# Fitting a nanobody to a thioredoxin family protein

A surface that mixes nonpolar side chains with charges of both signs poses a double problem: a binder must cover the former while leaving the latter a partner or access to water. Here, a nanobody faced such a site, formed mostly by loops, on a thioredoxin family protein from Metallibacterium scheffleri. All structures and outcomes were computed predictions, untested by experiment.

Target sequence: MTLLDRRVGAVNMKVQLLVSKWCPTCPQAERIWTEAAHTVPMEFEILDVADRKGREVVSRLRIRTVPAVVVDDVLKMVGAQPLPDVLKLLGA

Starting binder: QVQLQQSGGGLVQAGGSLRLSCAASGRNAGRLAIGWFRQAPGKEREFVGGIDAFVDFATYADSVRGRFTISRDDAKATVYLQMNSLKPEDTAVYYCATPKRDTYGSLDERELIWGQGTQVTVSS

Predicted structure:
């Protein structure tokens, strides 16, 4: 937990989970990150790489594998990582 | 309704290469998400790899990563599976498929439209 998360007017971190139709591990990543979102304040959304918003993120960050997690416009994690590793990434 | 026509299978020696084709026709045939699956005798159908509709973003099963490549030719509404460094364990009927609706992560066979299948046989 950071002091910035508690400031008046602070914005929660933006977390985008990138998925695709051909991604057998993406449902697991969704379950894990949904649980993390209940524990750590975040603006969480799931983006299919085939949709307009997902395509823009994939192109801008040159993402080549899914599942992938982008935090505040920076690629931070790939693969369906276990919850403890997710929480460690988030400083929880 | 979309229809998928497959071609390009056959018999090849281990270490060889084949290219499979999956040509789409019918309404909405242009830019389809196409997945490749295979089924060896007596085994369940398994995912091989897939490409999304609007980006050339491909995902591969670990058993074929680095050996198989998926590509698309939008003008022909065709997706290819290039199979290199083939092994006897790659012997199977290969199927292409496309989702009936816009979902992710589900490989439920009932939610896919299937091609007719193409035999690939890799001899040792």
């Amino acid at each position: 937990m950071t002091l910035l998360d508690r400031r008046v007017g602070a914005v929660n971190m933006k977390v985008q989970l990138l998925v695709s139709k051909w991604c057998p591990t993406c449902p697991q990543a969704e379950r894990i990150w949904t649980e993390a979102a209940h524990t750590v304040p975040m603006e969480f959304e799931i983006l299919d790489v085939a949709d307009r918003k997902g395509r823009e993120v994939v192109s801008r960050l040159r993402i080549r594998t899914v599942p992938a997690v982008v935090v505040d416009d920076v690629l931070k994690m790939v693969g369906a990582q276990p919850l403890p590793d997710v929480l460690k990434l988030l400083g929880a | 309704q979309v229809q998928l026509q497959q071609s390009g299978g056959g018999l090849v020696q281990a270490g060889g290469s084949l290219r499979l084709s999956c040509a789409a026709s019918g309404r909405n045939a242009g830019r389809l998400a196409i997945g490749w699956f295979r089924q060896a005798p007596g085994k369940e159908r398994e995912f091989v790899g897939g490409i999304d509709a609007f980006v050339d973003f491909a995902t591969y099963a670990d058993s074929v990563r680095g050996r198989f490549t998926i590509s698309r030719d939008d003008a022909k509404a065709t997706v290819y599976l290039q199979m290199n460094s083939l092994k006897p364990e790659d012997t199977a009927v290969y199927y292409c498929a496309t989702p009936k609706r816009d979902t992710y992560g589900s490989l439920d066979e009932r939610e896919l439209i299937w091609g007719q299948g193409t035999q690939v046989t890799v001899s040792s």

Numbering is sequential along each chain, without an antibody scheme. Initially, binder A33, F37, F47, T59, P99, L107 and L112 surrounded target W22, while binder F57 lay against target V49 and R64 to V66. Each trial was compared with the parent, the best design up to that point.

## Trial 1: T to L at position 59 and D to Y at position 102

The prediction for these changes was a probable gain in affinity, and both were kept. In CDR2, binder T59 had touched target W22, whereas leucine met target C23 and V66, suitably nonpolar partners. In CDR3, binder D102 had formed a salt bridge with target K21 but lay near the target's acidic D48 and D51. Tyrosine rested against target K21, D48 and A50 and hydrogen-bonded to D48. Neither change could be credited alone.

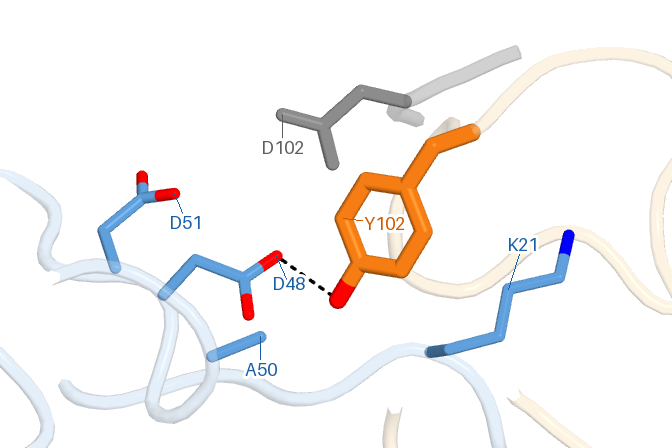
D (gray) to Y (orange) at binder position 102, with target K21, D48, A50 and D51 in blue. Each close-up shows one of several predicted models, with close polar atoms joined by dashes; a bond that most other predictions lack is treated as absent in the text.

## Trial 2: G to R at position 35

With arginine here, the binder was predicted to hold the target far more loosely than the parent, which was retained. Binder G35 in CDR1 had grazed target W22, and the variant could not be placed reliably. There was probably too little room for a long, charged side chain.

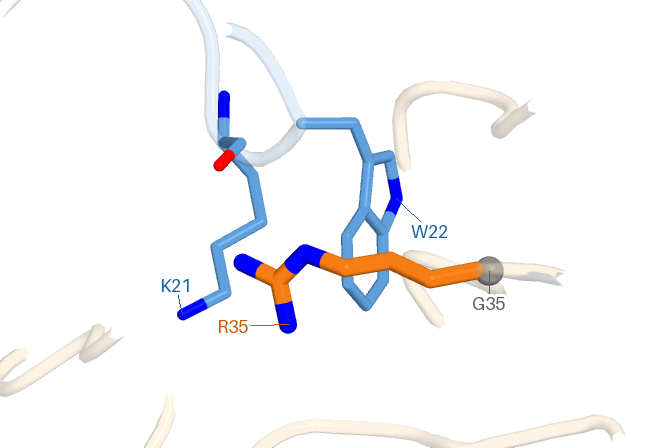
G to R at position 35, overlaid on the parent's pose, with target K21 and W22.

## Trial 3: G to I at position 105

Predicted binding with isoleucine was on par with the parent's, and the change was not kept. Binder G105 in CDR3 had brushed target S20, K21 and P27. The isoleucine backbone hydrogen-bonded to target K21, replacing a bond from binder S106, and binder D52 gained one to target S20. The loop apparently accommodated the bulk without profiting from it.

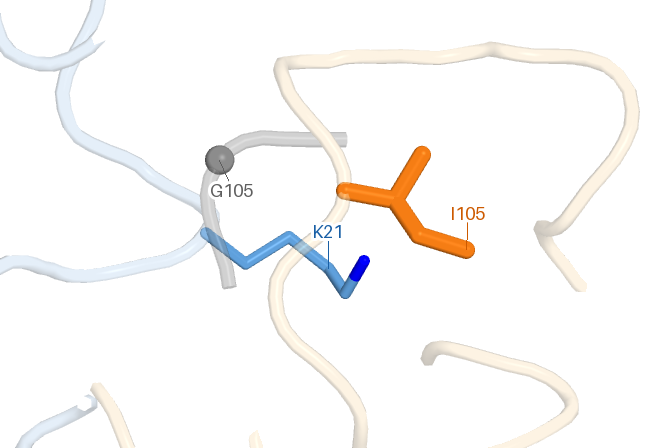
G to I at position 105, with the parent overlaid on the new pose beside target K21.

## Trial 4: G to R at position 50

This CDR2 change was expected to lower affinity sharply and was discarded. Binder G50 had made only glancing contact with target W22, and arginine left no dependable model of the complex. Glycine may have been supplying space for the indole ring.

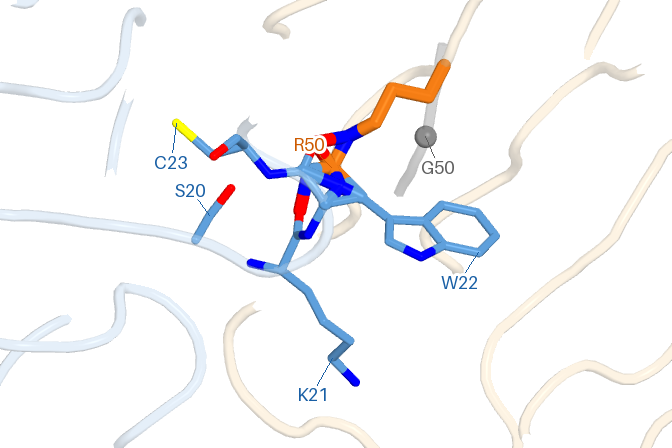
G to R at position 50, with target S20, K21, W22 and C23.

## Trial 5: Y to S at position 104

The prediction for serine was a likely gain in affinity, and this variant became the parent. Binder Y104 in CDR3 had touched target V19 and C26 and hydrogen-bonded to E30; serine lay against target D48 instead. Binder D52 gained a hydrogen bond to target S20, while target K21 exchanged contacts with binder P99 and S106 for a bond to the G105 backbone. The smaller residue may have let the loop settle more favorably.

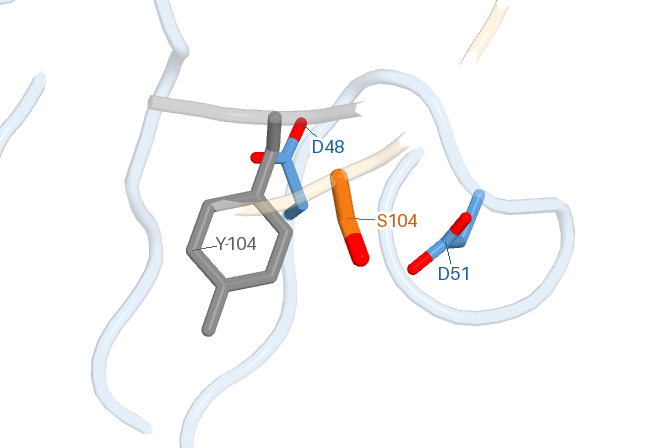
Y to S at position 104, with the parent overlaid on the new pose beside target D48 and D51.

## Trial 6: D to R at position 108

After this charge reversal, the modelled binder held the target more loosely, so the parent stood. Neither residue at this CDR3 position touched the target consistently. However, binder G105 lost its backbone bond to target K21, and binder D52 approached the like charge of target D48, suggesting an indirect effect.

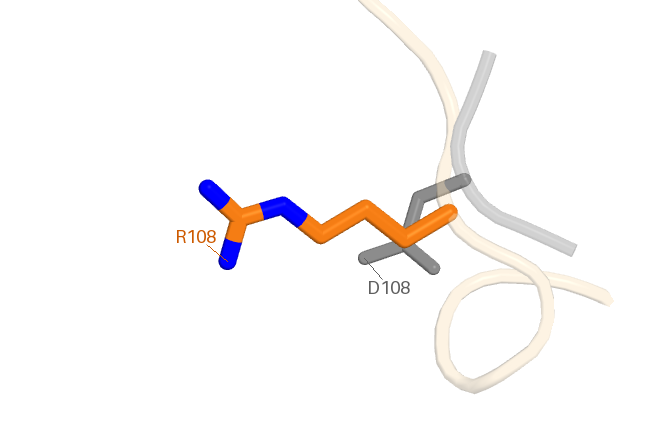
D to R at position 108, with no target residue near enough to draw.

## Trial 7: G to S at position 50 and G to E at position 105

Computed binding after these changes was far worse than the parent's, and both were dropped. Binder S50 pressed on target W22, which lost its contact with binder A33 and its hydrogen bond to the I51 backbone. Binder E105 lacked glycine's backbone bond to target K21, and new contacts elsewhere in CDR2 did not compensate. Serine may have displaced the tryptophan, although either change could have been responsible.

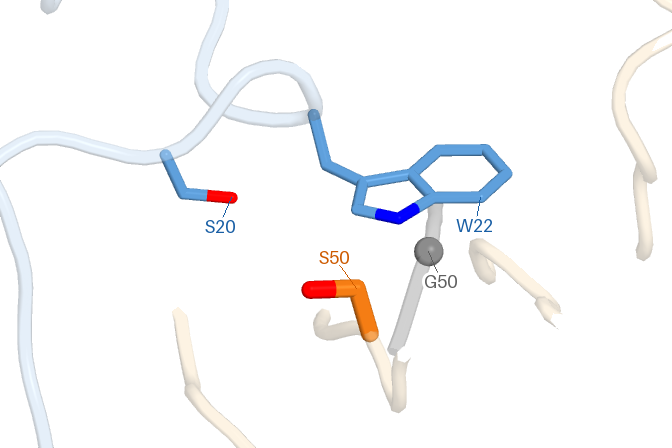
G to S at position 50, with target S20 and W22.

## Trial 8: Y to E at position 102

Glutamate here was expected to raise affinity and was carried forward. By then, binder Y102 rested only on target A50, and glutamate made no lasting contact. Binder D52, however, gained a salt bridge to target K21, despite nearing target D48. That lysine also regained contact with binder P99 while losing backbone bonds to binder T103 and G105. The benefit was plausibly indirect, and it showed that negative charge at position 102 was not in itself a liability.

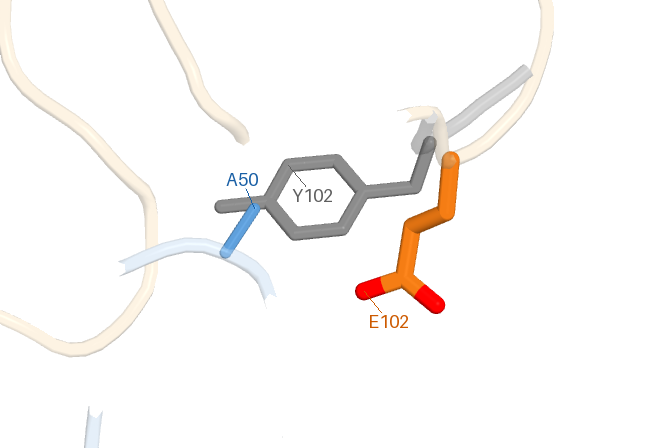
Y to E at position 102, with target A50.

## Trial 9: F to L at position 57

The prediction for leucine was a probable large loss in affinity, so phenylalanine stayed. Binder F57 in CDR2 had spanned target I63, R64, T65 and V66, whereas leucine reached only V49 and R64. The salt bridge from binder D52 also disappeared. A broad, flat ring evidently suited this target loop better than a branched chain.

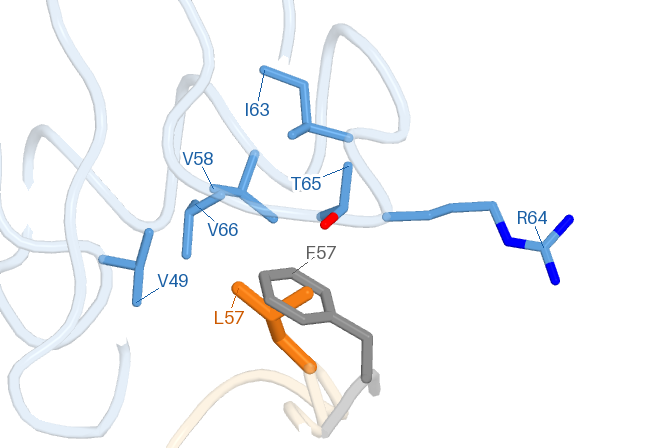
F to L at position 57, with target V49, V58 and I63 to V66.

## Trial 10: S to Y at position 104

With tyrosine restored, the binder was predicted to grip far more loosely than the parent, and serine was retained. Binder S104 had touched target D48 and hydrogen-bonded to D51; tyrosine met target A50 instead. Binder D52 lost its salt bridge, and binder G105 lost a backbone bond to target D48. As in trial 5, a small polar residue seemed the better fit.

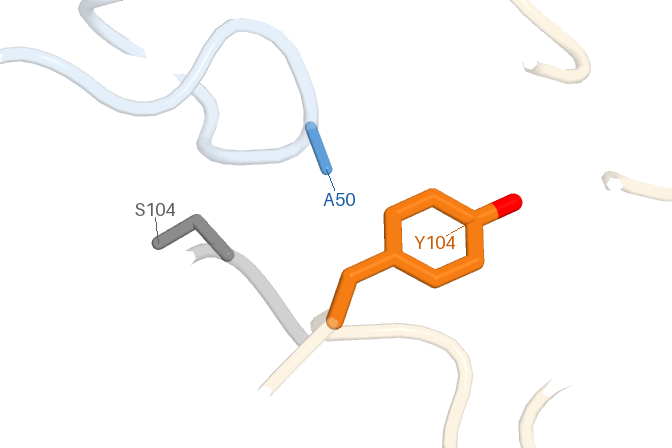
S to Y at position 104, with the parent overlaid on the new pose beside target A50.

## Trial 11: F to S at position 54 and A to D at position 97

Predicted binding for this pair was far worse than the parent's, and it was rejected. Binder F54 had rested on target R55, and binder A97 had skimmed target W22. No trustworthy arrangement emerged for the variant. Lost aromatic packing, a charge beside the indole, or both could have been the cause.

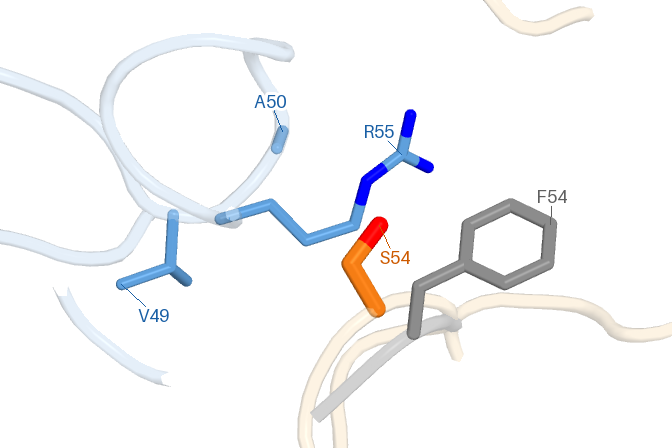
F to S at position 54, overlaid on the parent's pose, with target V49, A50 and R55.

## Trial 12: F to R at position 57 and P to L at position 99

Together, these changes were expected to lower affinity greatly, and neither was kept. Binder F57 had covered target I63 to V66, and binder P99 had touched target K21. The variant's placement was uncertain. Arginine might have repelled target R64, and losing proline might have loosened CDR3, but the effects were not separated.

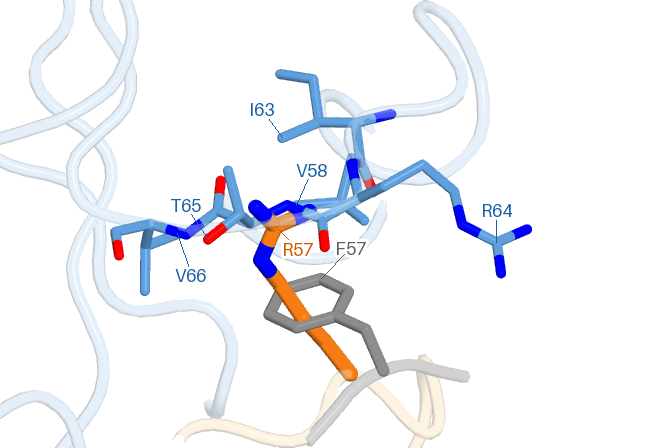
F to R at position 57, overlaid on the parent's pose, with target V58 and I63 to V66.

## Trial 13: G to Y at position 35 and G to V at position 50

The prediction here was a likely steep fall in affinity, leaving the parent in place. Both binder glycines had bordered target W22, and replacing them gave no convincing complex. The added side chains probably filled space that the tryptophan needed.

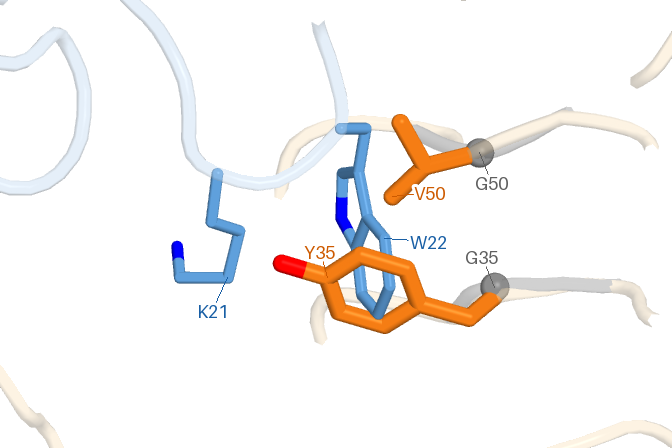
G to Y at position 35 and G to V at position 50, overlaid on the parent's pose, with target K21 and W22.

## Trial 14: G to W at position 50

With tryptophan, the binder's computed hold was far weaker than the parent's, and the change was dropped. Binder G50 had lightly touched target W22; the variant found no well-defined position. Since an aromatic side chain fared as poorly as arginine had, size seemed a likelier obstacle than charge.

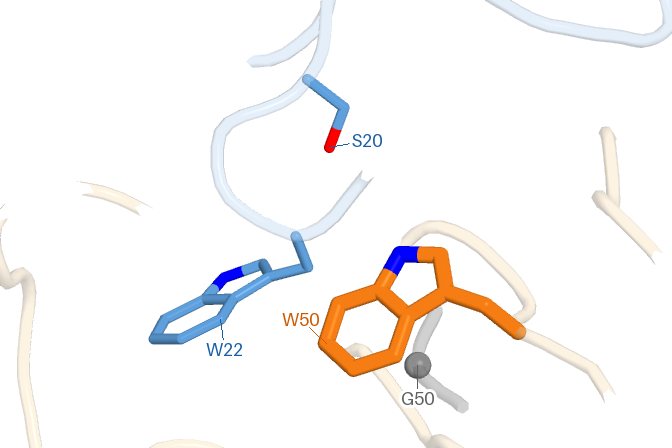
G to W at position 50, with target S20 and W22.

## Trial 15: D to T at position 52 and P to G at position 99

Modelled binding after both changes was much worse than that of the parent, which was retained. Binder D52 had hydrogen-bonded to target S20, paired with K21 and rested on V49; neutral threonine merely brushed V49. Binder G99 lost proline's contact with target K21. Both changes removed partners of that lysine, so their shares of the loss remained unknown.

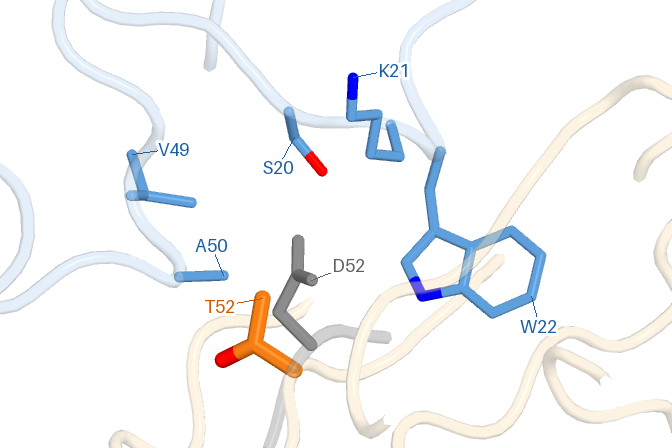
D to T at position 52, with target S20, K21, W22, V49 and A50.

## Trial 16: L to F at position 107

This CDR3 change was expected to reduce affinity substantially and was not adopted. Binder L107 had contacted target K21 and W22, but phenylalanine kept only W22. Binder D52 also lost target V49, and binder F57 lost target I63 and V66. The larger, rigid ring may have shifted the wider interface.

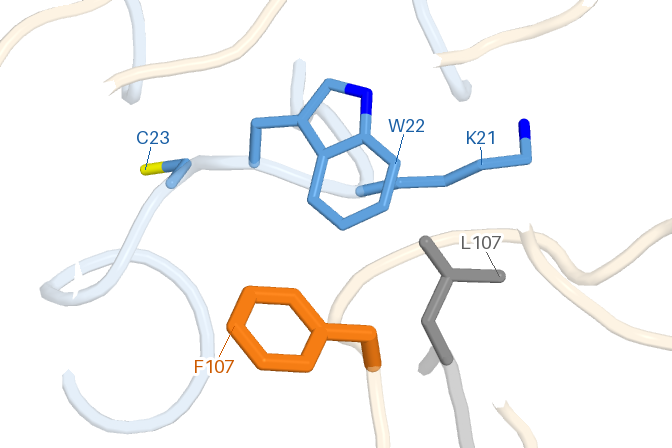
L to F at position 107, with target K21, W22 and C23.

## The resulting design and the target's preferences

The best design came from trial 8. Relative to the start, it carried T to L at position 59, D to E at position 102 and Y to S at position 104. It was predicted to bind far better, with moderate confidence in the modelled interface.

Final binder: QVQLQQSGGGLVQAGGSLRLSCAASGRNAGRLAIGWFRQAPGKEREFVGGIDAFVDFALYADSVRGRFTISRDDAKATVYLQMNSLKPEDTAVYYCATPKRETSGSLDERELIWGQGTQVTVSS

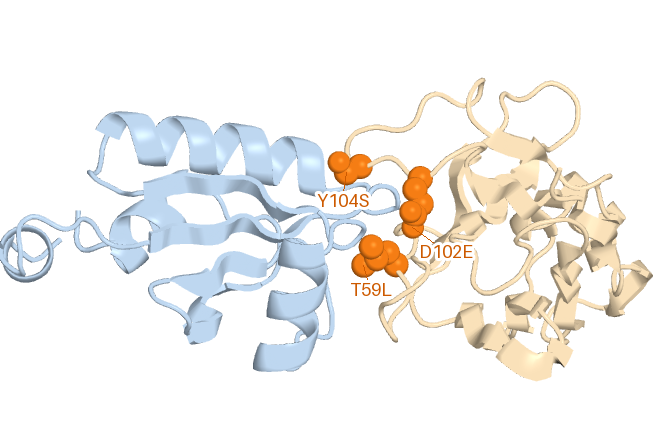
The final complex, with the target pale blue, the binder pale orange and side chains differing from the start as orange spheres.

The predictions favored a nonpolar pocket for target W22, lined by binder A33, F37, F47, L59 and L107, with a hydrogen bond from the I51 backbone. They also favored aromatic binder residues: F57 across target I63 to V66 and, less certainly, F54 against target R55. Among polar groups, the preferred design paired binder D52 with target S20 and K21, supported that lysine with binder P99, and placed the binder's small S104 beside target D48 and D51.

The changes to avoid, on these predictions, were replacing the binder's glycines at 35 and 50, removing the ring at 57, putting tyrosine at 104 or phenylalanine at 107, and reversing the charge at 108.